Designing a minibinder for a Burkholderia monooxygenase

The target is an antibiotic biosynthesis monooxygenase from Burkholderia, possibly a single domain of the protein. Its binding site combines a helical surface, a neighbouring strand and nearby loops. The binder is an 87-residue miniprotein.

Target sequence: MSKQYVVATITADPRHVAAVEDALLAAVPAVRNEDGCEQYELHRHRDASHRFTMIERWRDEHALHVHGEAPAFQTLARALDGKATLQVVLLEKLI

Starting binder sequence: QDVAPITLTLDKQSLRSLRREFVESARAAGVSAREFLREVREYRARNARGSSPSAGSLPSVFWDYTIALSRLARRARERRRRAARQQ

Backbone model:
């Protein structure tokens, strides 16, 4: 099973930026404790303070599947509900 | 190149609308609805480790669909590359 490279972009409603940022910050230590989480790094966009990107690496596809069902992601999804959108792309590492 | 990113808006998405968006993205990549949905079922079966209270929730289905579509889009791209080299 090959490593999974993920980029997730979260775009907050401007009225809820602080709440969205707080929810994302709270998720980081919980997700980093998940089995198979190798990288989980939160970034704010320099050109859009309401937009965030999570840069992620997971040991294998199963670990990423489990993350989708895990309490940390479920809690984050509930906190973002009505306040932000989530866009995810999976990457193939070329070098 | 053929698959547009899917945006999850949890308060305005239903499982039916999410499925529709993913099927449309799959079709753009040359993957039929039947092939996509079969891959999702097989993927979930391979990864089931007992009952999870979050299984079938919108966030978990979103991840399963994303992973399944990514696998199929890669396969479709490889098939096109091989076909182009053989012609």
């Amino acid at each position: 099973m090959s490593k999974q490279y993920v980029v997730a972009t979260i775009t907050a409603d401007p009225r809820h930026v602080a709440a969205v940022e707080d929810a994302l910050l709270a998720a980081v230590p919980a997700v980093r404790n998940e089995d198979g989480c190798e990288q989980y790094e939160l970034h704010r966009h320099r050109d859009a303070s309401h937009r965030f990107t999570m840069i992620e690496r997971w040991r294998d596809e199963h670990a990423l599947h489990v993350h989708g069902e895990a309490p940390a992601f479920q809690t984050l999804a509930r906190a973002l509900d009505g306040k932000a959108t989530l866009q995810v792309v999976l990457l193939e590492k070329l070098i | 190149q053929d698959v547009a990113p899917i945006t999850l808006t949890l308060d305005k998405q239903s499982l039916r609308s999410l499925r529709r968006e993913f099927v449309e993205s799959a079709r753009a990549a040359g993957v039929s609805a039947r092939e996509f949905l079969r891959e999702v079922r097989e993927y979930r079966a391979r990864n089931a480790r007992g009952s999870s209270p979050s299984a079938g929730s919108l966030p978990s289905v979103f991840w399963d669909y994303t992973i399944a579509l990514s696998r199929l889009a890669r396969r479709a791209r490889e098939r096109r590359r091989r076909a182009a080299r053989q012609q």

The site's helical part lies between target E61 and R78, and its strand runs from target T85 to L90. The binder lays its N-terminal loop along that strand, while its second and third helices and their connecting loop cover the rest. All structures and binding outcomes here are computed predictions, with no experimental measurement behind them.

Each variant is made from, and compared with, the best design so far, called the parent sequence. Target residues are always identified as such; all others belong to the binder.

What does L8V+R49K do? Both positions lie in loops, where L8 makes a backbone hydrogen bond with target L86 and R49 rests against target H62.

Prediction: The variant scores level with the parent sequence, which stays. V8 only grazes target L86, and K49 has no lasting partner, suggesting that neither original contact is essential here.

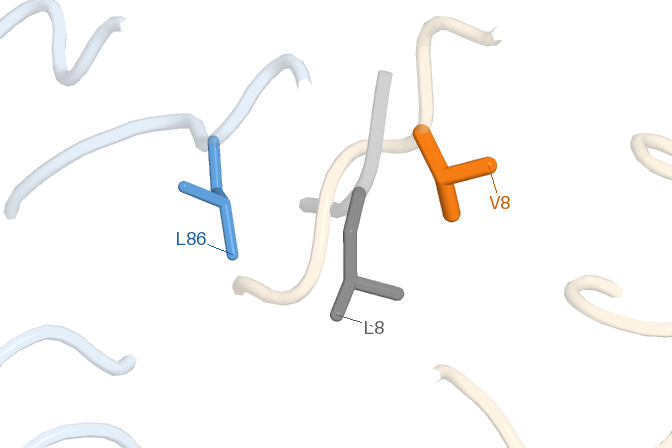
L8V beside target L86, with the old side chain in gray, the new in orange and the target in blue. Only one of the repeated predictions is pictured each time, with dashes for its possible hydrogen bonds; only those that persist from model to model count as bonds in the text.

How does Y43T+S60Q fare? Y43, in the second helix, touches target E61 and H65 and hydrogen-bonds to the former's backbone. S60, in the third helix, touches target E69.

Prediction: Predicted binding is about the same, and neither edit is kept. T43 hardly reaches target E61, while Q60 hydrogen-bonds to target H65 and the backbone of target E69. Gain and loss may cancel.

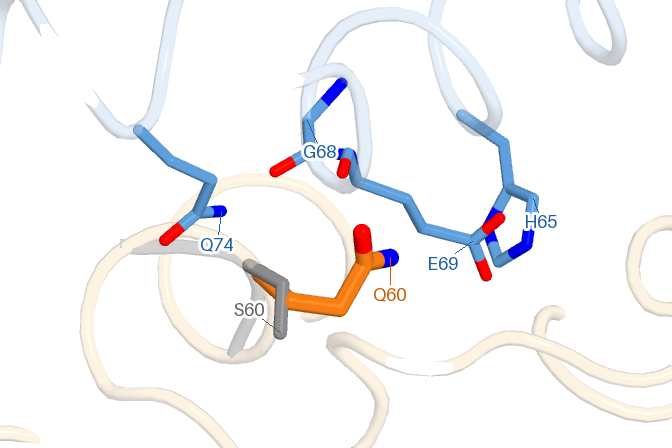
S60Q with target H65, G68, E69 and Q74.

What follows from N47S? In the second helix, N47 lies against target H62 and H65, hydrogen-bonding to the former.

Prediction: The edit is predicted to be tolerated, but is not adopted. The shorter serine keeps only the contact with target H65, so the hydrogen bond appears dispensable.

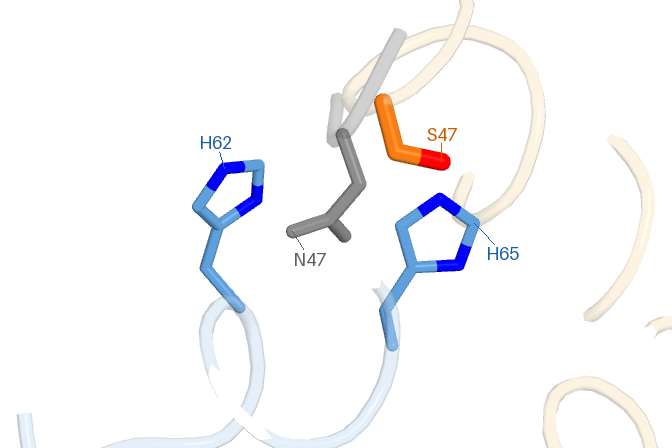
N47S with target H62 and H65.

What is the effect of S54A? S54, in the connecting loop, touches target E69 and Q74 and hydrogen-bonds to the backbone of target E69.

Prediction: This variant is a better predicted binder and becomes the parent sequence. Alanine keeps both contacts without the hydrogen bond. Elsewhere, T7 gains a hydrogen bond to target Q87, and R74 loses its salt bridge to target E92. In this setting, the serine hydroxyl may not repay the cost of shedding its water.

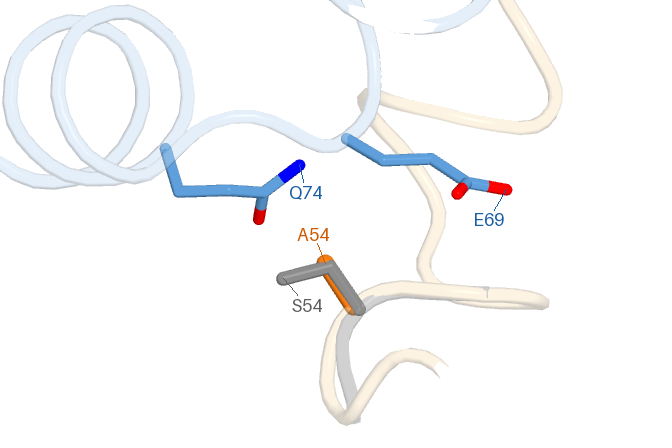
S54A with target E69 and Q74.

How does I6K+S70V+R71I compare? Loop residue I6 brushes the target strand. In the third helix, S70 touches target L90 and R71 forms a salt bridge with target E61.

Prediction: It scores far below the parent sequence and is dropped. The binder cannot be placed reliably, so its new contacts are unknown. Losing the salt bridge or putting a charge beside the strand could contribute, but no edit can be singled out.

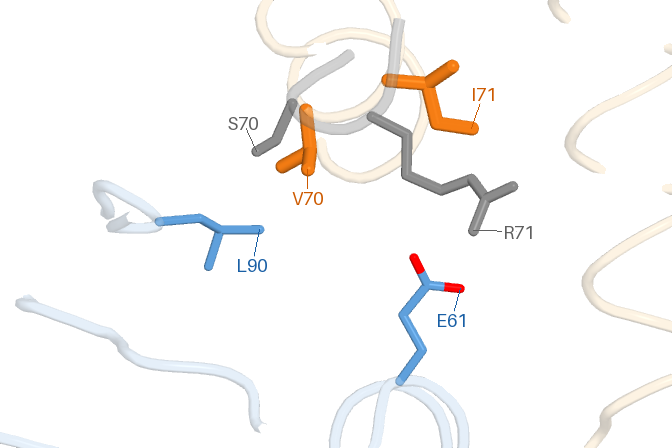
S70V+R71I with target E61 and L90, the variant overlaid on the parent's pose.

What happens with T9D+R71K? T9, in the N-terminal loop, rests on target T85, and R71 pairs with target E61.

Prediction: Predicted binding is far stronger, and both edits enter the parent sequence. D9 still touches target T85, K71 keeps the salt bridge, and N47 gains a hydrogen bond to target E61. These modest shifts do not explain so large a gain or show which edit supplies it.

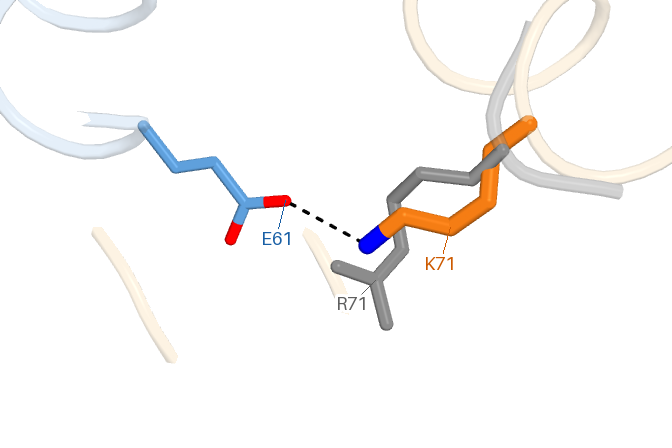
R71K with target E61.

Where does I6T+L8G+I67V rank? I6 skims target L86 and Q87, L8 both packs and pairs backbones with target L86, and I67 in the third helix touches target L64.

Prediction: It is a far poorer predicted binder and is set aside. T6 stays peripheral and V67 touches target L64 and L90, but G8 loses its hold on target L86, and T7 loses its strand contacts. Flexible glycine may loosen the loop, although the other edits could share the blame.

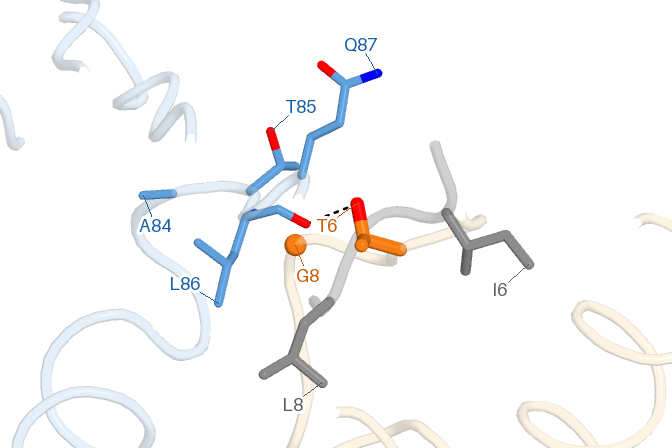
I6T+L8G with target A84, T85, L86 and Q87, the parent overlaid on the new pose.

What comes of L8R+S60A+K71R? L8 sits on target L86, S60 now hydrogen-bonds to target Q74 and the backbone of target G68, and K71 pairs with target E61.

Prediction: The combination is predicted to be severely damaging, so the parent sequence stands. R8 leaves the strand for a backbone hydrogen bond with target D81, and P5 and T7 also lose strand contacts. A60 touches target E69, while R71 keeps the salt bridge and reaches target L90. Position 8 plausibly needs a nonpolar side chain, though this is not isolated.

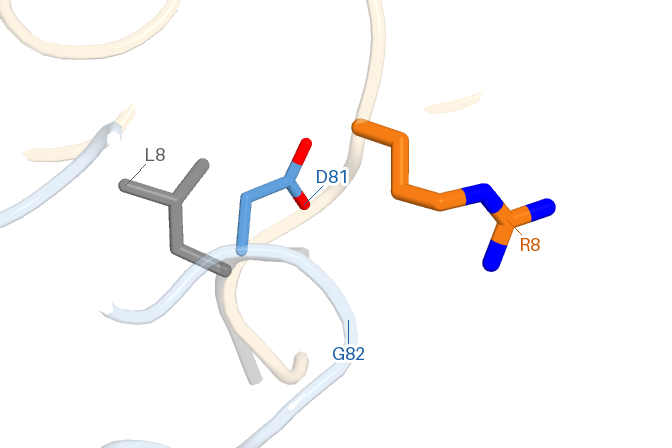
L8R with target D81 and G82, the parent overlaid on the new pose.

What does T7S+L10V change? In the N-terminal loop, T7 touches target T85 and hydrogen-bonds to target Q87, while L10 lies against target A77 and D81.

Prediction: Predicted binding hardly moves, and the parent sequence is retained. S7 keeps the hydrogen bond and V10 still touches target D81, which apparently suffices.

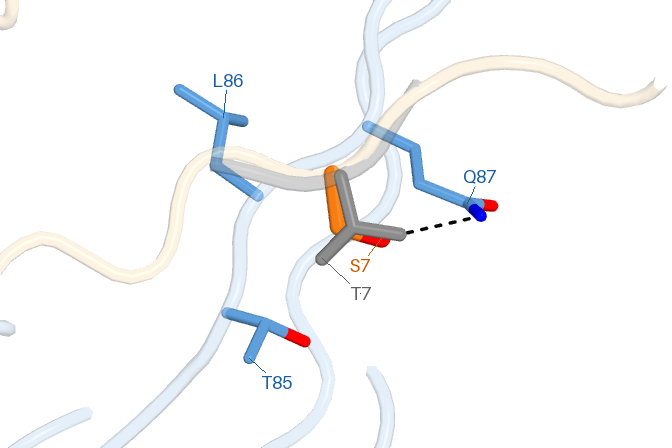
T7S with target T85, L86 and Q87.

How does D11I fare? Loop residue D11 touches target G82 and makes a backbone hydrogen bond with target D81, despite their shared negative charge.

Prediction: Predicted binding is far weaker, and the edit is discarded. I11 still touches target G82 but loses the hydrogen bond. A bulky, branched side chain may distort the loop, outweighing any relief from charge repulsion.

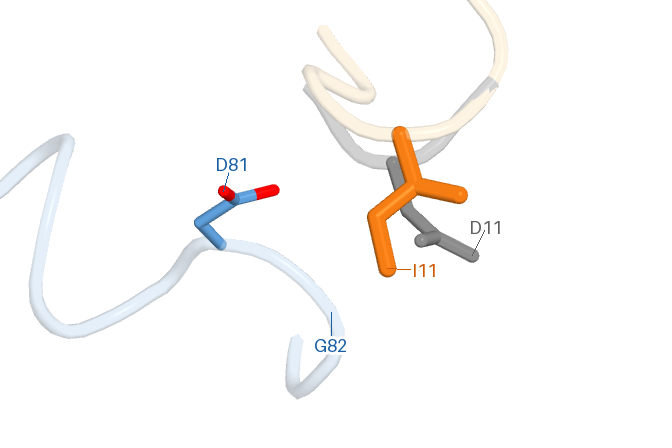
D11I with target D81 and G82.

What about Y43F? The tyrosine lies against target E61 and H65.

Prediction: The variant scores about the same and is not kept. Phenylalanine preserves both contacts, so the hydroxyl seems to add little.

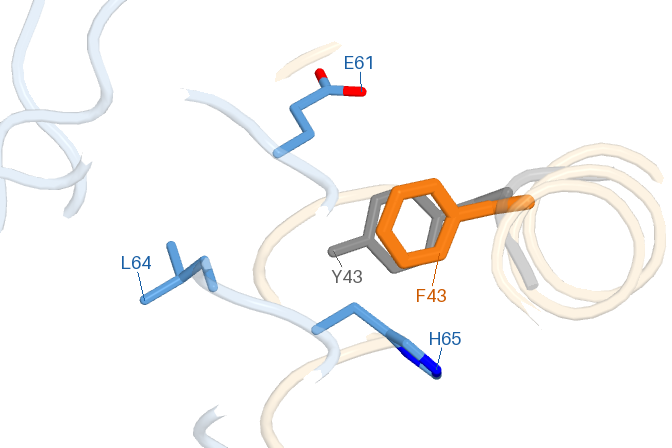
Y43F with target E61, L64 and H65.

And Y43F+W63I+A68V? Y43 touches target E61 and H65. In the third helix, W63 contacts target L64, H67, G68, F73 and V88 and hydrogen-bonds to the backbone of target L64, while A68 has no stable contact.

Prediction: This variant scores above the parent sequence and replaces it. F43 keeps its contacts, I63 covers target L64, G68 and F73, and V68 stays off the interface. Since Y43F alone is neutral, the gain probably involves the other edits. Isoleucine may fit this nonpolar patch more easily, but an indirect effect of V68 remains possible.

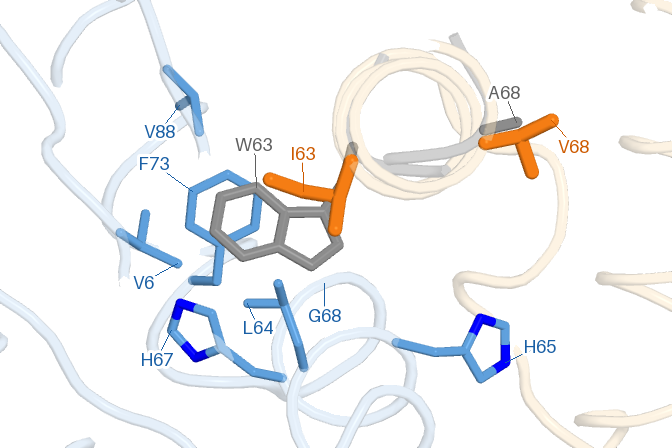
W63I+A68V with target V6, L64, H65, H67, G68, F73 and V88.

What results from F62K? F62, in the third helix, rests on target L86 and V88.

Prediction: The edit is predicted to be highly damaging and is rejected. K62 finds no stable partner, and P5, T7 and L10 all lose contacts. Charged lysine is probably a poor substitute for a ring that covers nonpolar strand residues and may support the N-terminal loop.

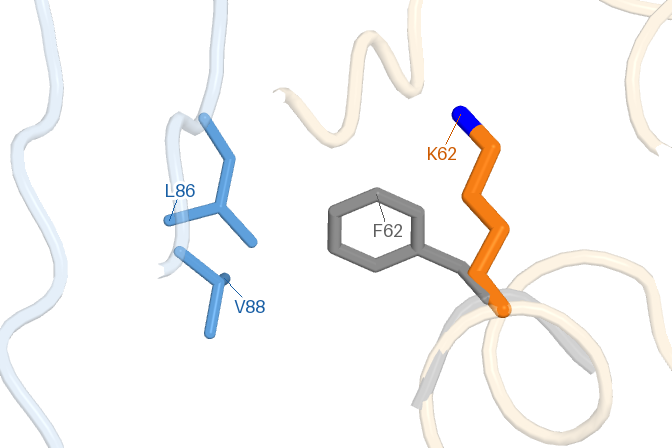
F62K with target L86 and V88.

How does I6L+A54S+K71R compare? I6 grazes the target strand, A54 touches target E69 and Q74, and K71 pairs with target E61.

Prediction: It is a comparable predicted binder, and the parent sequence stays. L6 pairs backbones with target V88, S54 regains its hydrogen bond to target E69, and R71 holds the salt bridge. The new pairing might offset the return to serine.

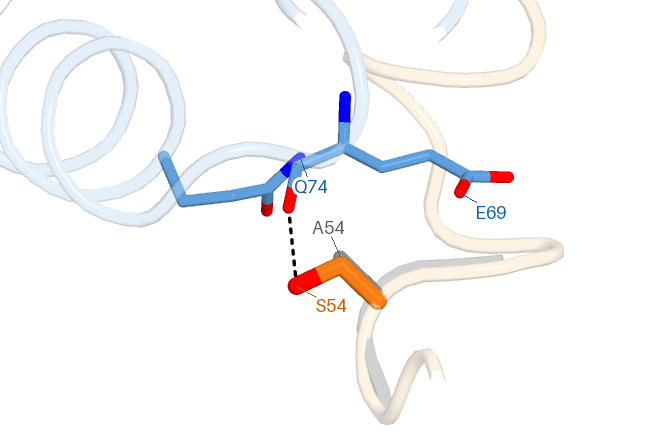
A54S with target E69 and Q74.

What does R49S do? In the connecting loop, R49 now leans on target V66.

Prediction: Predicted binding is essentially unchanged, and the edit is not adopted. S49 merely brushes target E69, suggesting that the arginine contact contributes little.

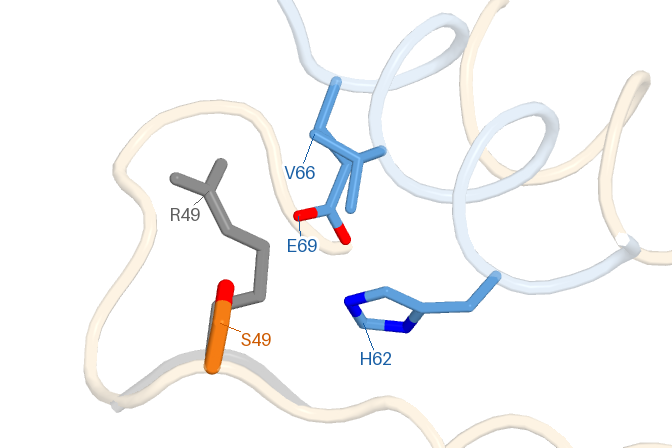
R49S with target H62, V66 and E69.

What happens with R49S+K71R? R49 touches target V66, and K71 forms the salt bridge to target E61.

Prediction: The pair scores level with the parent sequence, which remains. S49 again grazes target E69, and R71 keeps the bridge. Lysine and arginine look interchangeable here, which indirectly points to T9D as the source of the earlier large gain.

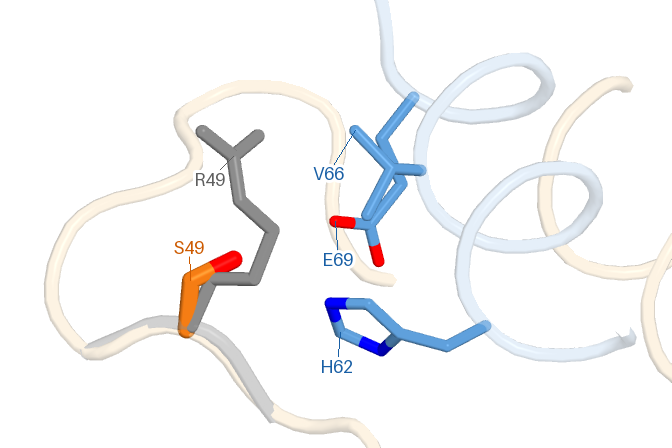
R49S, in the variant with K71R, beside target H62, V66 and E69.

Where does D11A+N47H rank? D11 touches target G82 and makes its backbone hydrogen bond with target D81. N47 hydrogen-bonds with target H62 and H65.

Prediction: These edits are predicted to be tolerated but are not carried forward. H47 touches target E61, H62 and H65 and keeps a hydrogen bond to target H62. Unlike isoleucine, A11 preserves the bond with target D81, so backbone geometry likely matters more than charge here.

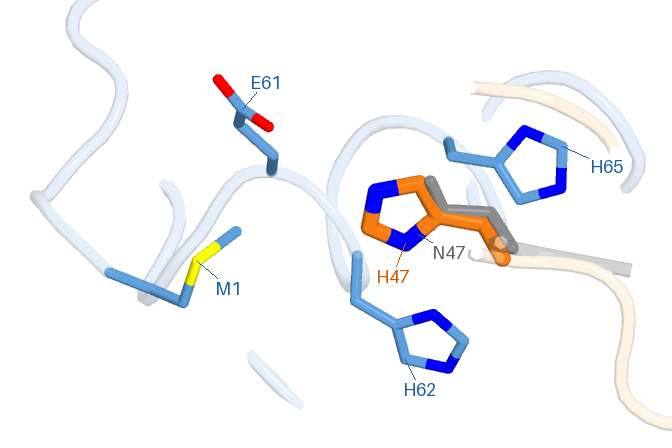
N47H with target M1, E61, H62 and H65.

The best design overall carries T9D+Y43F+S54A+W63I+A68V+R71K. It is a far better predicted binder than the start, with a confidently modelled interface.

Final binder sequence: QDVAPITLDLDKQSLRSLRREFVESARAAGVSAREFLREVREFRARNARGSSPAAGSLPSVFIDYTIVLSKLARRARERRRRAARQQ

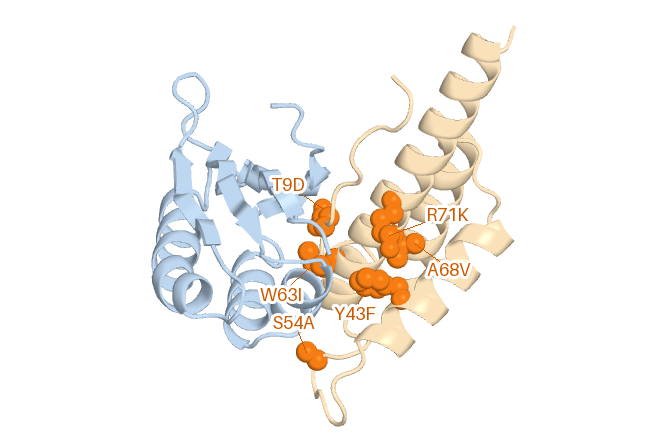
The final complex, with the target in pale blue, the binder in pale orange and side chains that differ from the start as orange spheres.

Against this target, the predictions favor a nonpolar face on the third helix: F62 over target L86 and V88, I63 against target L64, G68 and F73, and I67 reaching target L64 and L90. Beside it, they favor lysine or arginine at 71 to pair with target E61, and alanine at 54 against target E69 and Q74. Positions 43, 47 and 49 accept varied side chains.

In the N-terminal loop, the predictions favor leucine or valine at 8 near target L86, probably aspartate at 9, and aspartate or alanine at 11 to preserve the backbone bond with target D81. The clearest things to avoid are lysine at 62 and isoleucine at 11. Glycine or arginine at 8 and loss of the positive charge at 71 are also suspect, though that evidence comes only from combined edits.